User: The site I want to cover is awkward: a greasy, aromatic surface edged with acidic groups and exposed backbone. A binder has to bury the grease yet still satisfy the polar rim. The target is the ParB N-terminal domain-containing protein from Brevibacillus sp. HD3.3A, and the binder is an 87-residue minibinder.
Target sequence: MTMTTYFDIKNYAGINPVEETKVQELVASMLENGWQGAPILYVEDTGLVTGSHRLEALKRLEKMYDNADEETQSRIDEILSAQIALDVTEIINSFCEENACSYDEIDFSSLRSIFEGTEVEQYAAELAEW
Starting binder sequence: PWTEEEREIFIRLIVIAIRFKRNAREGEDEEEREAIIEALIKLVRKNKDVFPNVDIEEVRRRFKDKDGSSAEVLKELYEQVKQSPQQ

Folding the sequences together gives this model.
Amino acid sequence: MTMTTYFDIKNYAGINPVEETKVQELVASMLENGWQGAPILYVEDTGLVTGSHRLEALKRLEKMYDNADEETQSRIDEILSAQIALDVTEIINSFCEENACSYDEIDFSSLRSIFEGTEVEQYAAELAEW
Amino acid sequence: PWTEEEREIFIRLIVIAIRFKRNAREGEDEEEREAIIEALIKLVRKNKDVFPNVDIEEVRRRFKDKDGSSAEVLKELYEQVKQSPQQ
Repeated sequence: MTMTTYFDIKNYAGINPVEETKVQELVASMLENGWQGAPILYVEDTGLVTGSHRLEALKRLEKMYDNADEETQSRIDEILSAQIALDVTEIINSFCEENACSYDEIDFSSLRSIFEGTEVEQYAAELAEW
Repeated sequence: PWTEEEREIFIRLIVIAIRFKRNAREGEDEEEREAIIEALIKLVRKNKDVFPNVDIEEVRRRFKDKDGSSAEVLKELYEQVKQSPQQ
């Protein structure tokens, strides 16, 4: 599966309001540790599925760039260029290719396998029990 | 195989279902639940050819009630997408 960067998702609206304190904690964590965790999930031409706070934190890093020292600028560049996002359409297409099936052969029982390893895996697993 | 439009409807319904389970599992947030309901209604309204017999006000009612009928609505819509003409 092909992952994308901040620059491919920067203009999408998040699905939840963001809390300022959580955003500031994420900015600090990213500066210290780089990108951590599972990819942000989105749907091309629609918006985010996950990652509202992390996207806002990335926007804050971009805004900080011009006034940051050289070491911090280099760190921000690494974070913003990292492959950190994944299109839900690509996840489903990859599942269909891997299983030699078409979209109309997918049902809720397939959702756990489709989203395995993603931030929404447990929710997909619960839907699969329906 | 489905048209590109039918694939998009299917993907959006899956995303709505995932948001629904996340909201239910992580302590229901009333604002998020309303947003999920509105996203679902918008999808149905925009795609009446796929969802010709869906009563919008009944969808709203079933999602407002915490009797589990919202899960059945999502499954019913999912099956309608799978049955839509595309071949």
How should I read the comparisons?

Advisor: As predictions only. The structures and the binding outcomes here are all computed, and none has been measured. Each candidate is compared with the baseline, the best design so far. In that starting model, binder helix 1 lies across the target's greasy surface, while helix 4 covers the area around target F108 and W130.

User: Start with I14K and V15I together, both on helix 1. What happens?

Advisor: The candidate scores far below the baseline, which stays. I14 had packed against target L111 and F115, and V15 against target V49; the model finds no reliable placement for the new version. Lysine's charge probably suits that greasy pocket poorly, though V15I was not tested separately.

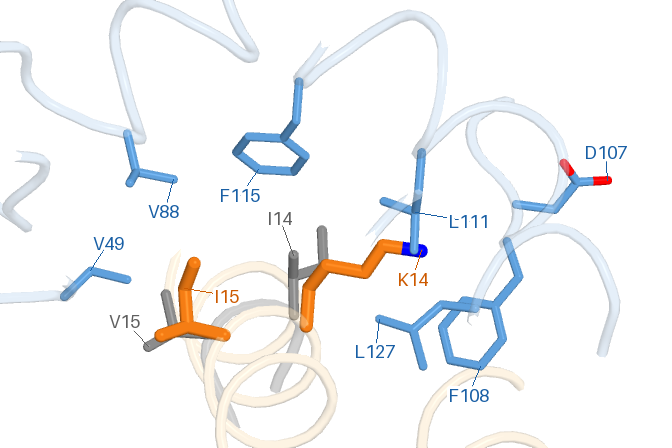
I14K and V15I laid onto the earlier design's pose, near target V49, L111 and F115, with old side chains gray, new ones orange and target residues blue. The close-ups each come from a single predicted structure, whose polar contacts are dashed; the description keeps to bonds found in a majority of the models.

User: Next, F10V on helix 1 with E26D in the loop after it?

Advisor: This pair is predicted to bind more weakly, so the baseline is kept. F10 had covered target Y103 and I106, and V10 holds neither contact steadily. D26 keeps the hydrogen bond to target Y123 and also touches its ring. Valine is probably too small to replace the phenylalanine, but the pair leaves the blame unproven.

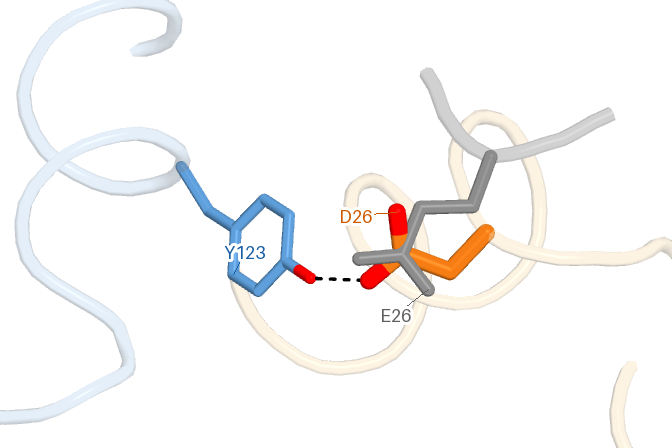
E26D beside target Y123.

User: What about I18T, in the middle of helix 1, with K75R on helix 4?

Advisor: A large predicted loss; the baseline is unchanged. I18 had nestled among target F115, V120 and Y123. K75 had lain along F108 and W130, with a hydrogen bond to the backbone of W130. No dependable pose emerges for the candidate. Threonine is smaller and more polar than isoleucine, a likely handicap among greasy neighbors, but K75R could contribute too.

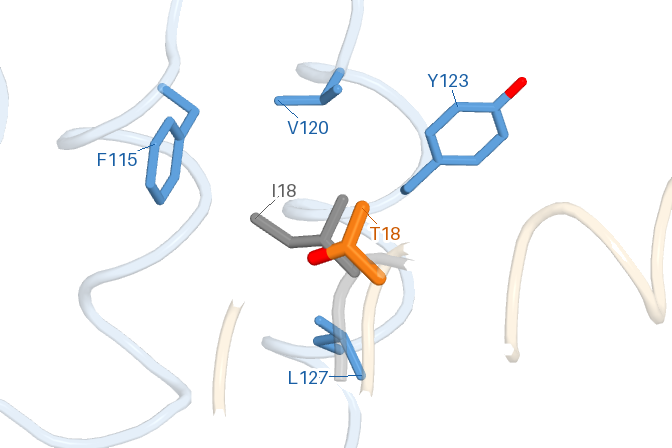
I18T laid onto the earlier design's pose, near target F115, V120 and Y123.

User: Then F20L and R25E, both on helix 1. The second reverses a charge.

Advisor: There is no real predicted change, and the baseline is retained. L20 loses F20's contact with target W130. E25 still touches target Y123, but it swaps a salt bridge with target E126 for a like charge nearby. Elsewhere, R19 gains contact with target I15, and K82 gains a hydrogen bond to the backbone of target D104. Those gains may offset the losses.

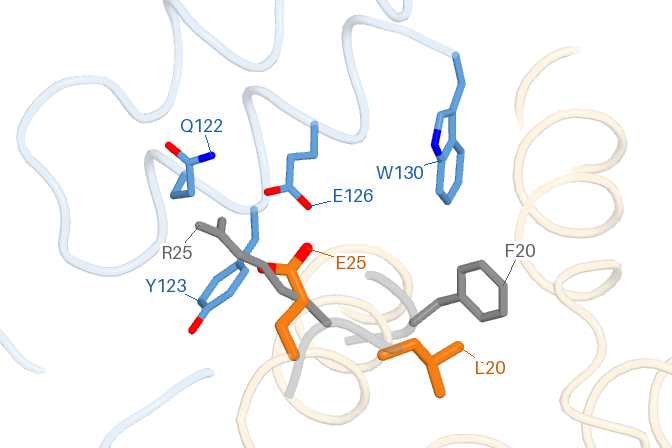
R25E and F20L near target Y123, E126 and W130.

User: Now helix 4: L74R together with Y78L?

Advisor: It scores far below the baseline, which stands. L74 had rested on target W130. Y78 had touched D107 and F108 and hydrogen-bonded to the backbone of I106 and D107. The new version has no trustworthy pose. Arginine may be a poor swap for a greasy side chain at 74, but the pair does not separate the two effects.

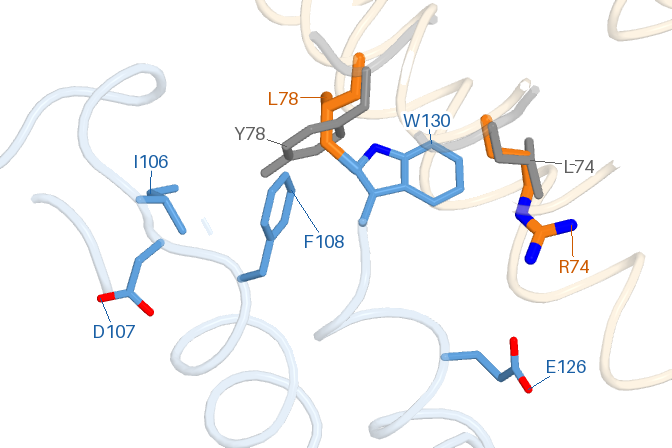
Y78L and L74R near target I106, D107, F108 and W130.

User: And A71K alone, also on helix 4?

Advisor: A predicted gain, so A71K joins the baseline. Both A71 and K71 contact target W130, while I18 loses its contact with target Y123. Lysine's longer side chain can probably cover more of the tryptophan than alanine can. As the only substitution, it earns the credit.

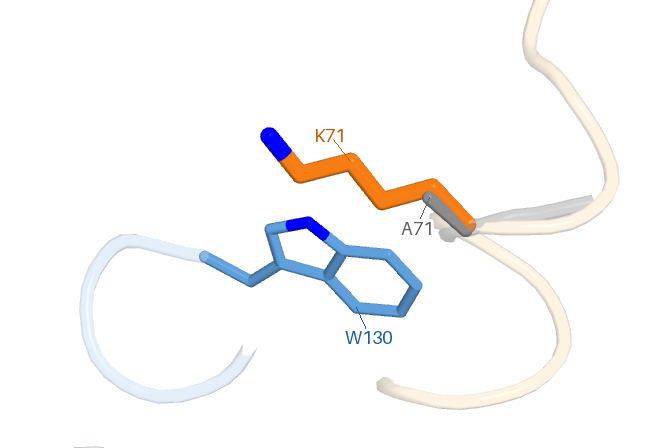
A71K beside target W130.

User: On that new baseline, how do R19W and R22A do together on helix 1?

Advisor: They are predicted to bind much more weakly, and the baseline holds. R19 had touched target I15; R22 had packed on target Y123 and hydrogen-bonded to the backbone of V49. The candidate's placement is unreliable. Alanine cannot make R22's side-chain hydrogen bond, a plausible part of the loss, but R19W changed at the same time.

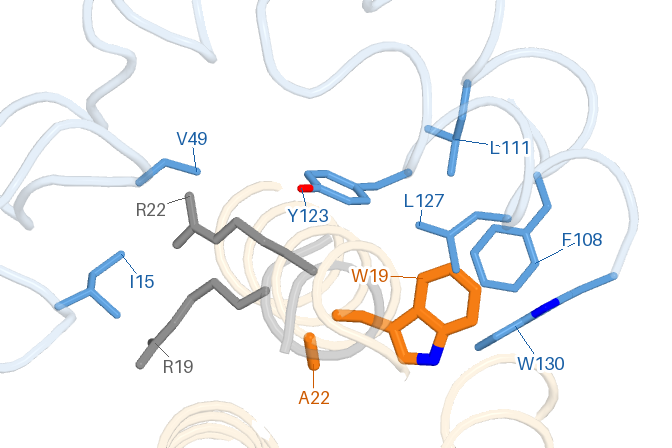
R22A and R19W laid onto the earlier design's pose, near target I15, V49 and Y123.

User: R25N on helix 1 with K82Q near the end of helix 4?

Advisor: The candidate scores below the baseline, which remains. N25 still touches target Y123 but has a hydrogen bond to target E126 where R25 had a salt bridge. Q82 keeps K82's hydrogen bond to the backbone of I106. Losing the salt bridge is a tempting explanation, yet R25E also lost it, alongside F20L, without a net penalty. The cause stays open.

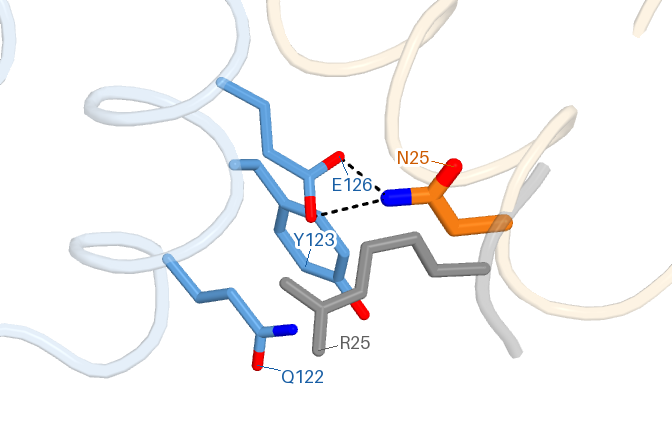
R25N near target Q122, Y123 and E126.

User: E32D on helix 2 only shortens an acid. Does it matter?

Advisor: By prediction, yes: it is a loss, and E32 stays in the baseline. Both versions only graze target I15 and N16, so the contacts do not explain the result.

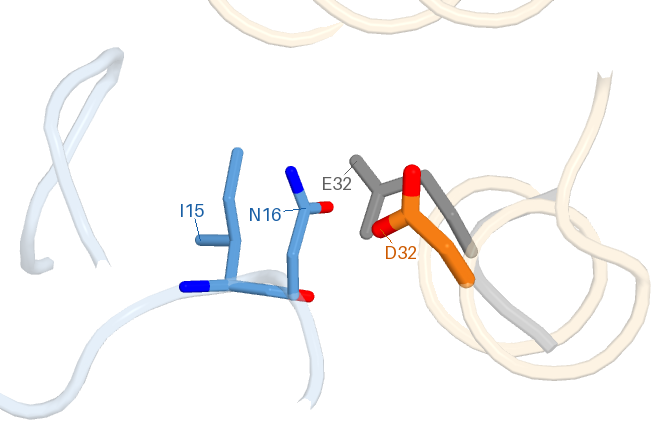
E32D near target I15 and N16.

User: Try E8K on helix 1 with Y78M on helix 4.

Advisor: The pair scores above the baseline, and both substitutions are carried forward. Neither E8 nor K8 holds a steady target contact. M78 keeps the packing on target F108 but gives up Y78's contact with D107 and its hydrogen bonds to the backbone of I106 and D107. A17 also gains contact with F108. Methionine's greasy side chain may suit F108, though E8K could share the credit.

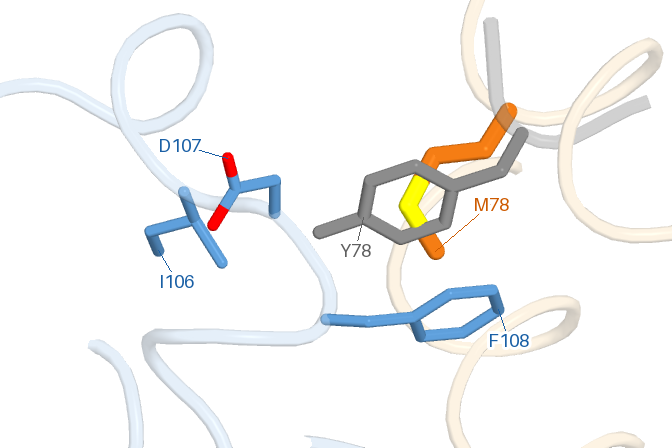
Y78M near target I106, D107 and F108.

User: With those in place, what does R7A do on helix 1?

Advisor: It brings a large predicted loss, so R7 is kept. Both R7 and A7 touch target Y103, but with alanine F10 loses its own contact with that ring. Alanine's much smaller side chain probably leaves Y103 less well covered.

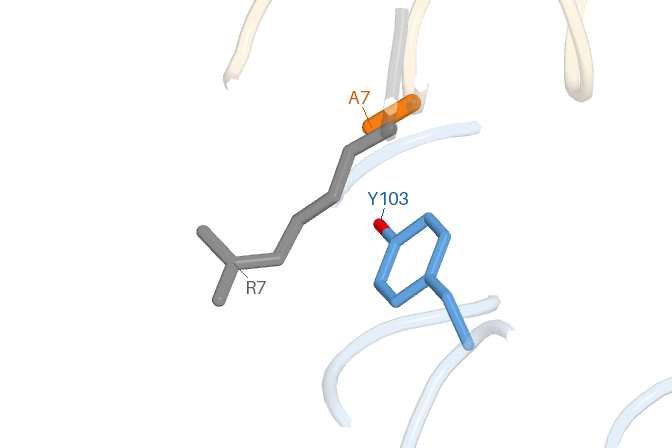
R7A beside target Y103.

User: Would a bigger aromatic help at position 11 of helix 1, as I11W?

Advisor: The prediction is far weaker binding; I11 stays. I11 had packed against target V43, T89 and Y103. W11 instead meets I92 and F115 and hydrogen-bonds to Y103, while the whole pose shifts. F10 loses Y103 and I106, and I14 trades F115 for F108. Tryptophan is probably too bulky for the space isoleucine filled.

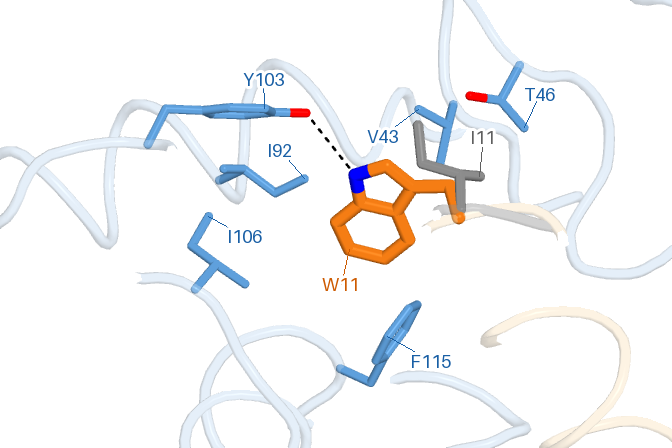
I11W, with the old binder laid onto the new pose, near target V43, Y103 and F115.

User: E26D again, this time with L74M on helix 4?

Advisor: This candidate is predicted to bind more tightly, and both substitutions enter the baseline. D26 keeps the hydrogen bond to target Y123 and adds packing on it. M74 holds L74's contact with W130 and reaches F108 too. R25 also gains contact with Q122, and K82 a hydrogen bond to the backbone of D104. Methionine's long, flexible, greasy side chain may help bridge the two aromatics, but the pair shares the credit.

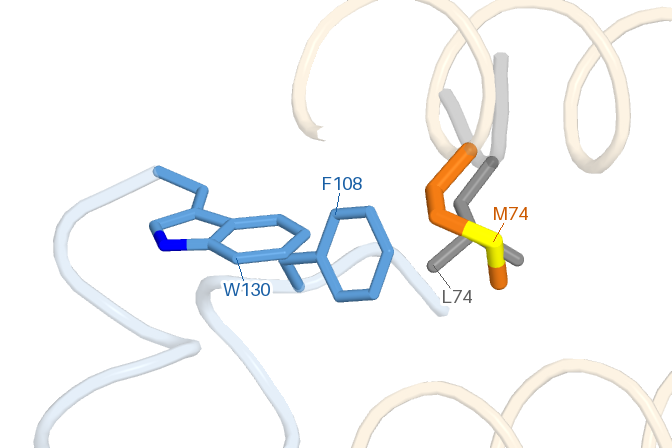
L74M near target F108 and W130.

User: Now R19W on helix 1 with A39L on helix 2?

Advisor: It comes out about level with the baseline, which does not change. W19 goes from grazing target I15 to packing on Y12, I15 and V49, with a hydrogen bond to the backbone of V49. L39 newly touches Y12 and I15. R12 also gains contacts, at D45 and T46, while R22's hydrogen bond moves from the backbone of V49 to that of I15. Why so much added contact brings no predicted gain is unclear.

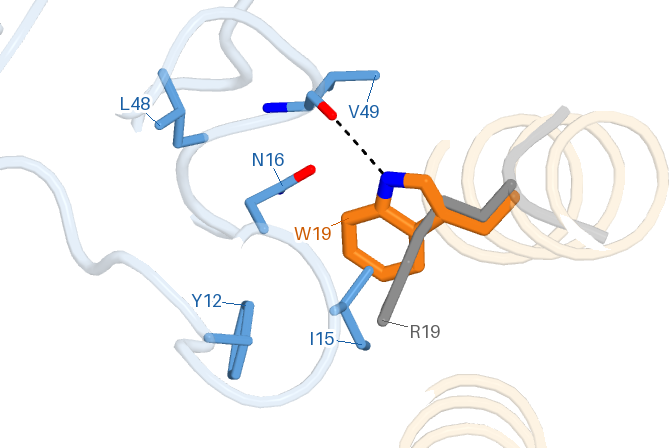
R19W near target Y12, I15 and V49.

User: And R22A by itself?

Advisor: A predicted loss, so R22 remains. A22 still touches target Y123, but the hydrogen bond to the backbone of V49 is gone. Alanine has no polar side chain to replace it, which probably accounts for the drop.

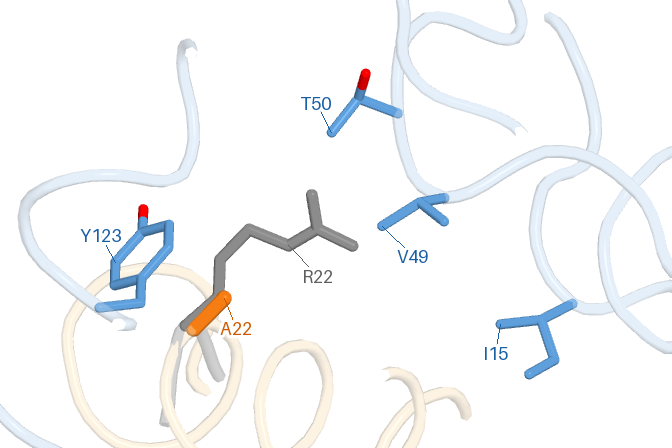
R22A near target V49 and Y123.

User: Last position on helix 1: A17L. Does more grease help?

Advisor: It scores below the baseline, and A17 is kept. L17 retains contact with target F108 and L127 and adds W130, but M74 loses W130. The larger leucine may be crowding out its neighbor.

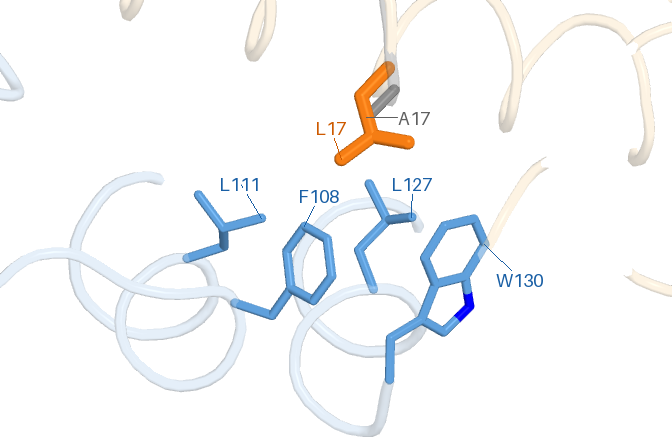
A17L near target F108, L127 and W130.

User: So which design stands as the best, and what is its sequence?

Advisor: The one carrying E8K, E26D, A71K, L74M and Y78M. It scores far above the start, by prediction, with a confidently modelled interface.
Final binder sequence: PWTEEERKIFIRLIVIAIRFKRNARDGEDEEEREAIIEALIKLVRKNKDVFPNVDIEEVRRRFKDKDGSSKEVMKELMEQVKQSPQQ

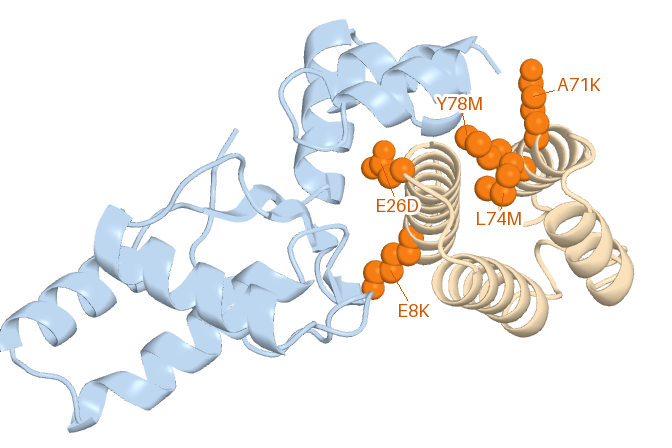
The whole final complex, target pale blue and binder pale orange, with the side chains that differ from the start as orange spheres.

User: What does this target want from a binder?

Advisor: The predictions favor a greasy face on helix 1 that fits closely. I11 should stay isoleucine rather than tryptophan, and position 17 should stay small. Keeping F10, I14 and I18 also looks wise, since the candidates with a smaller, charged or more polar side chain there lost, though each had a second substitution.

Around that face, arginine is favored at 7, over target Y103, and at 22, where it hydrogen-bonds to the backbone of V49; alanine costs binding at both. R25 pairs with target E126, but its tests disagree, so its value is uncertain.

On helix 4, the predictions favor lysine at 71 against W130, and probably methionine at 74 and 78 near F108 and W130, though both methionines arrived with partners. Avoid assuming that more contact means tighter binding: W19 with L39 added plenty for no predicted gain. Even a slight change at the edge, such as E32D, can carry a predicted cost that the contacts do not explain.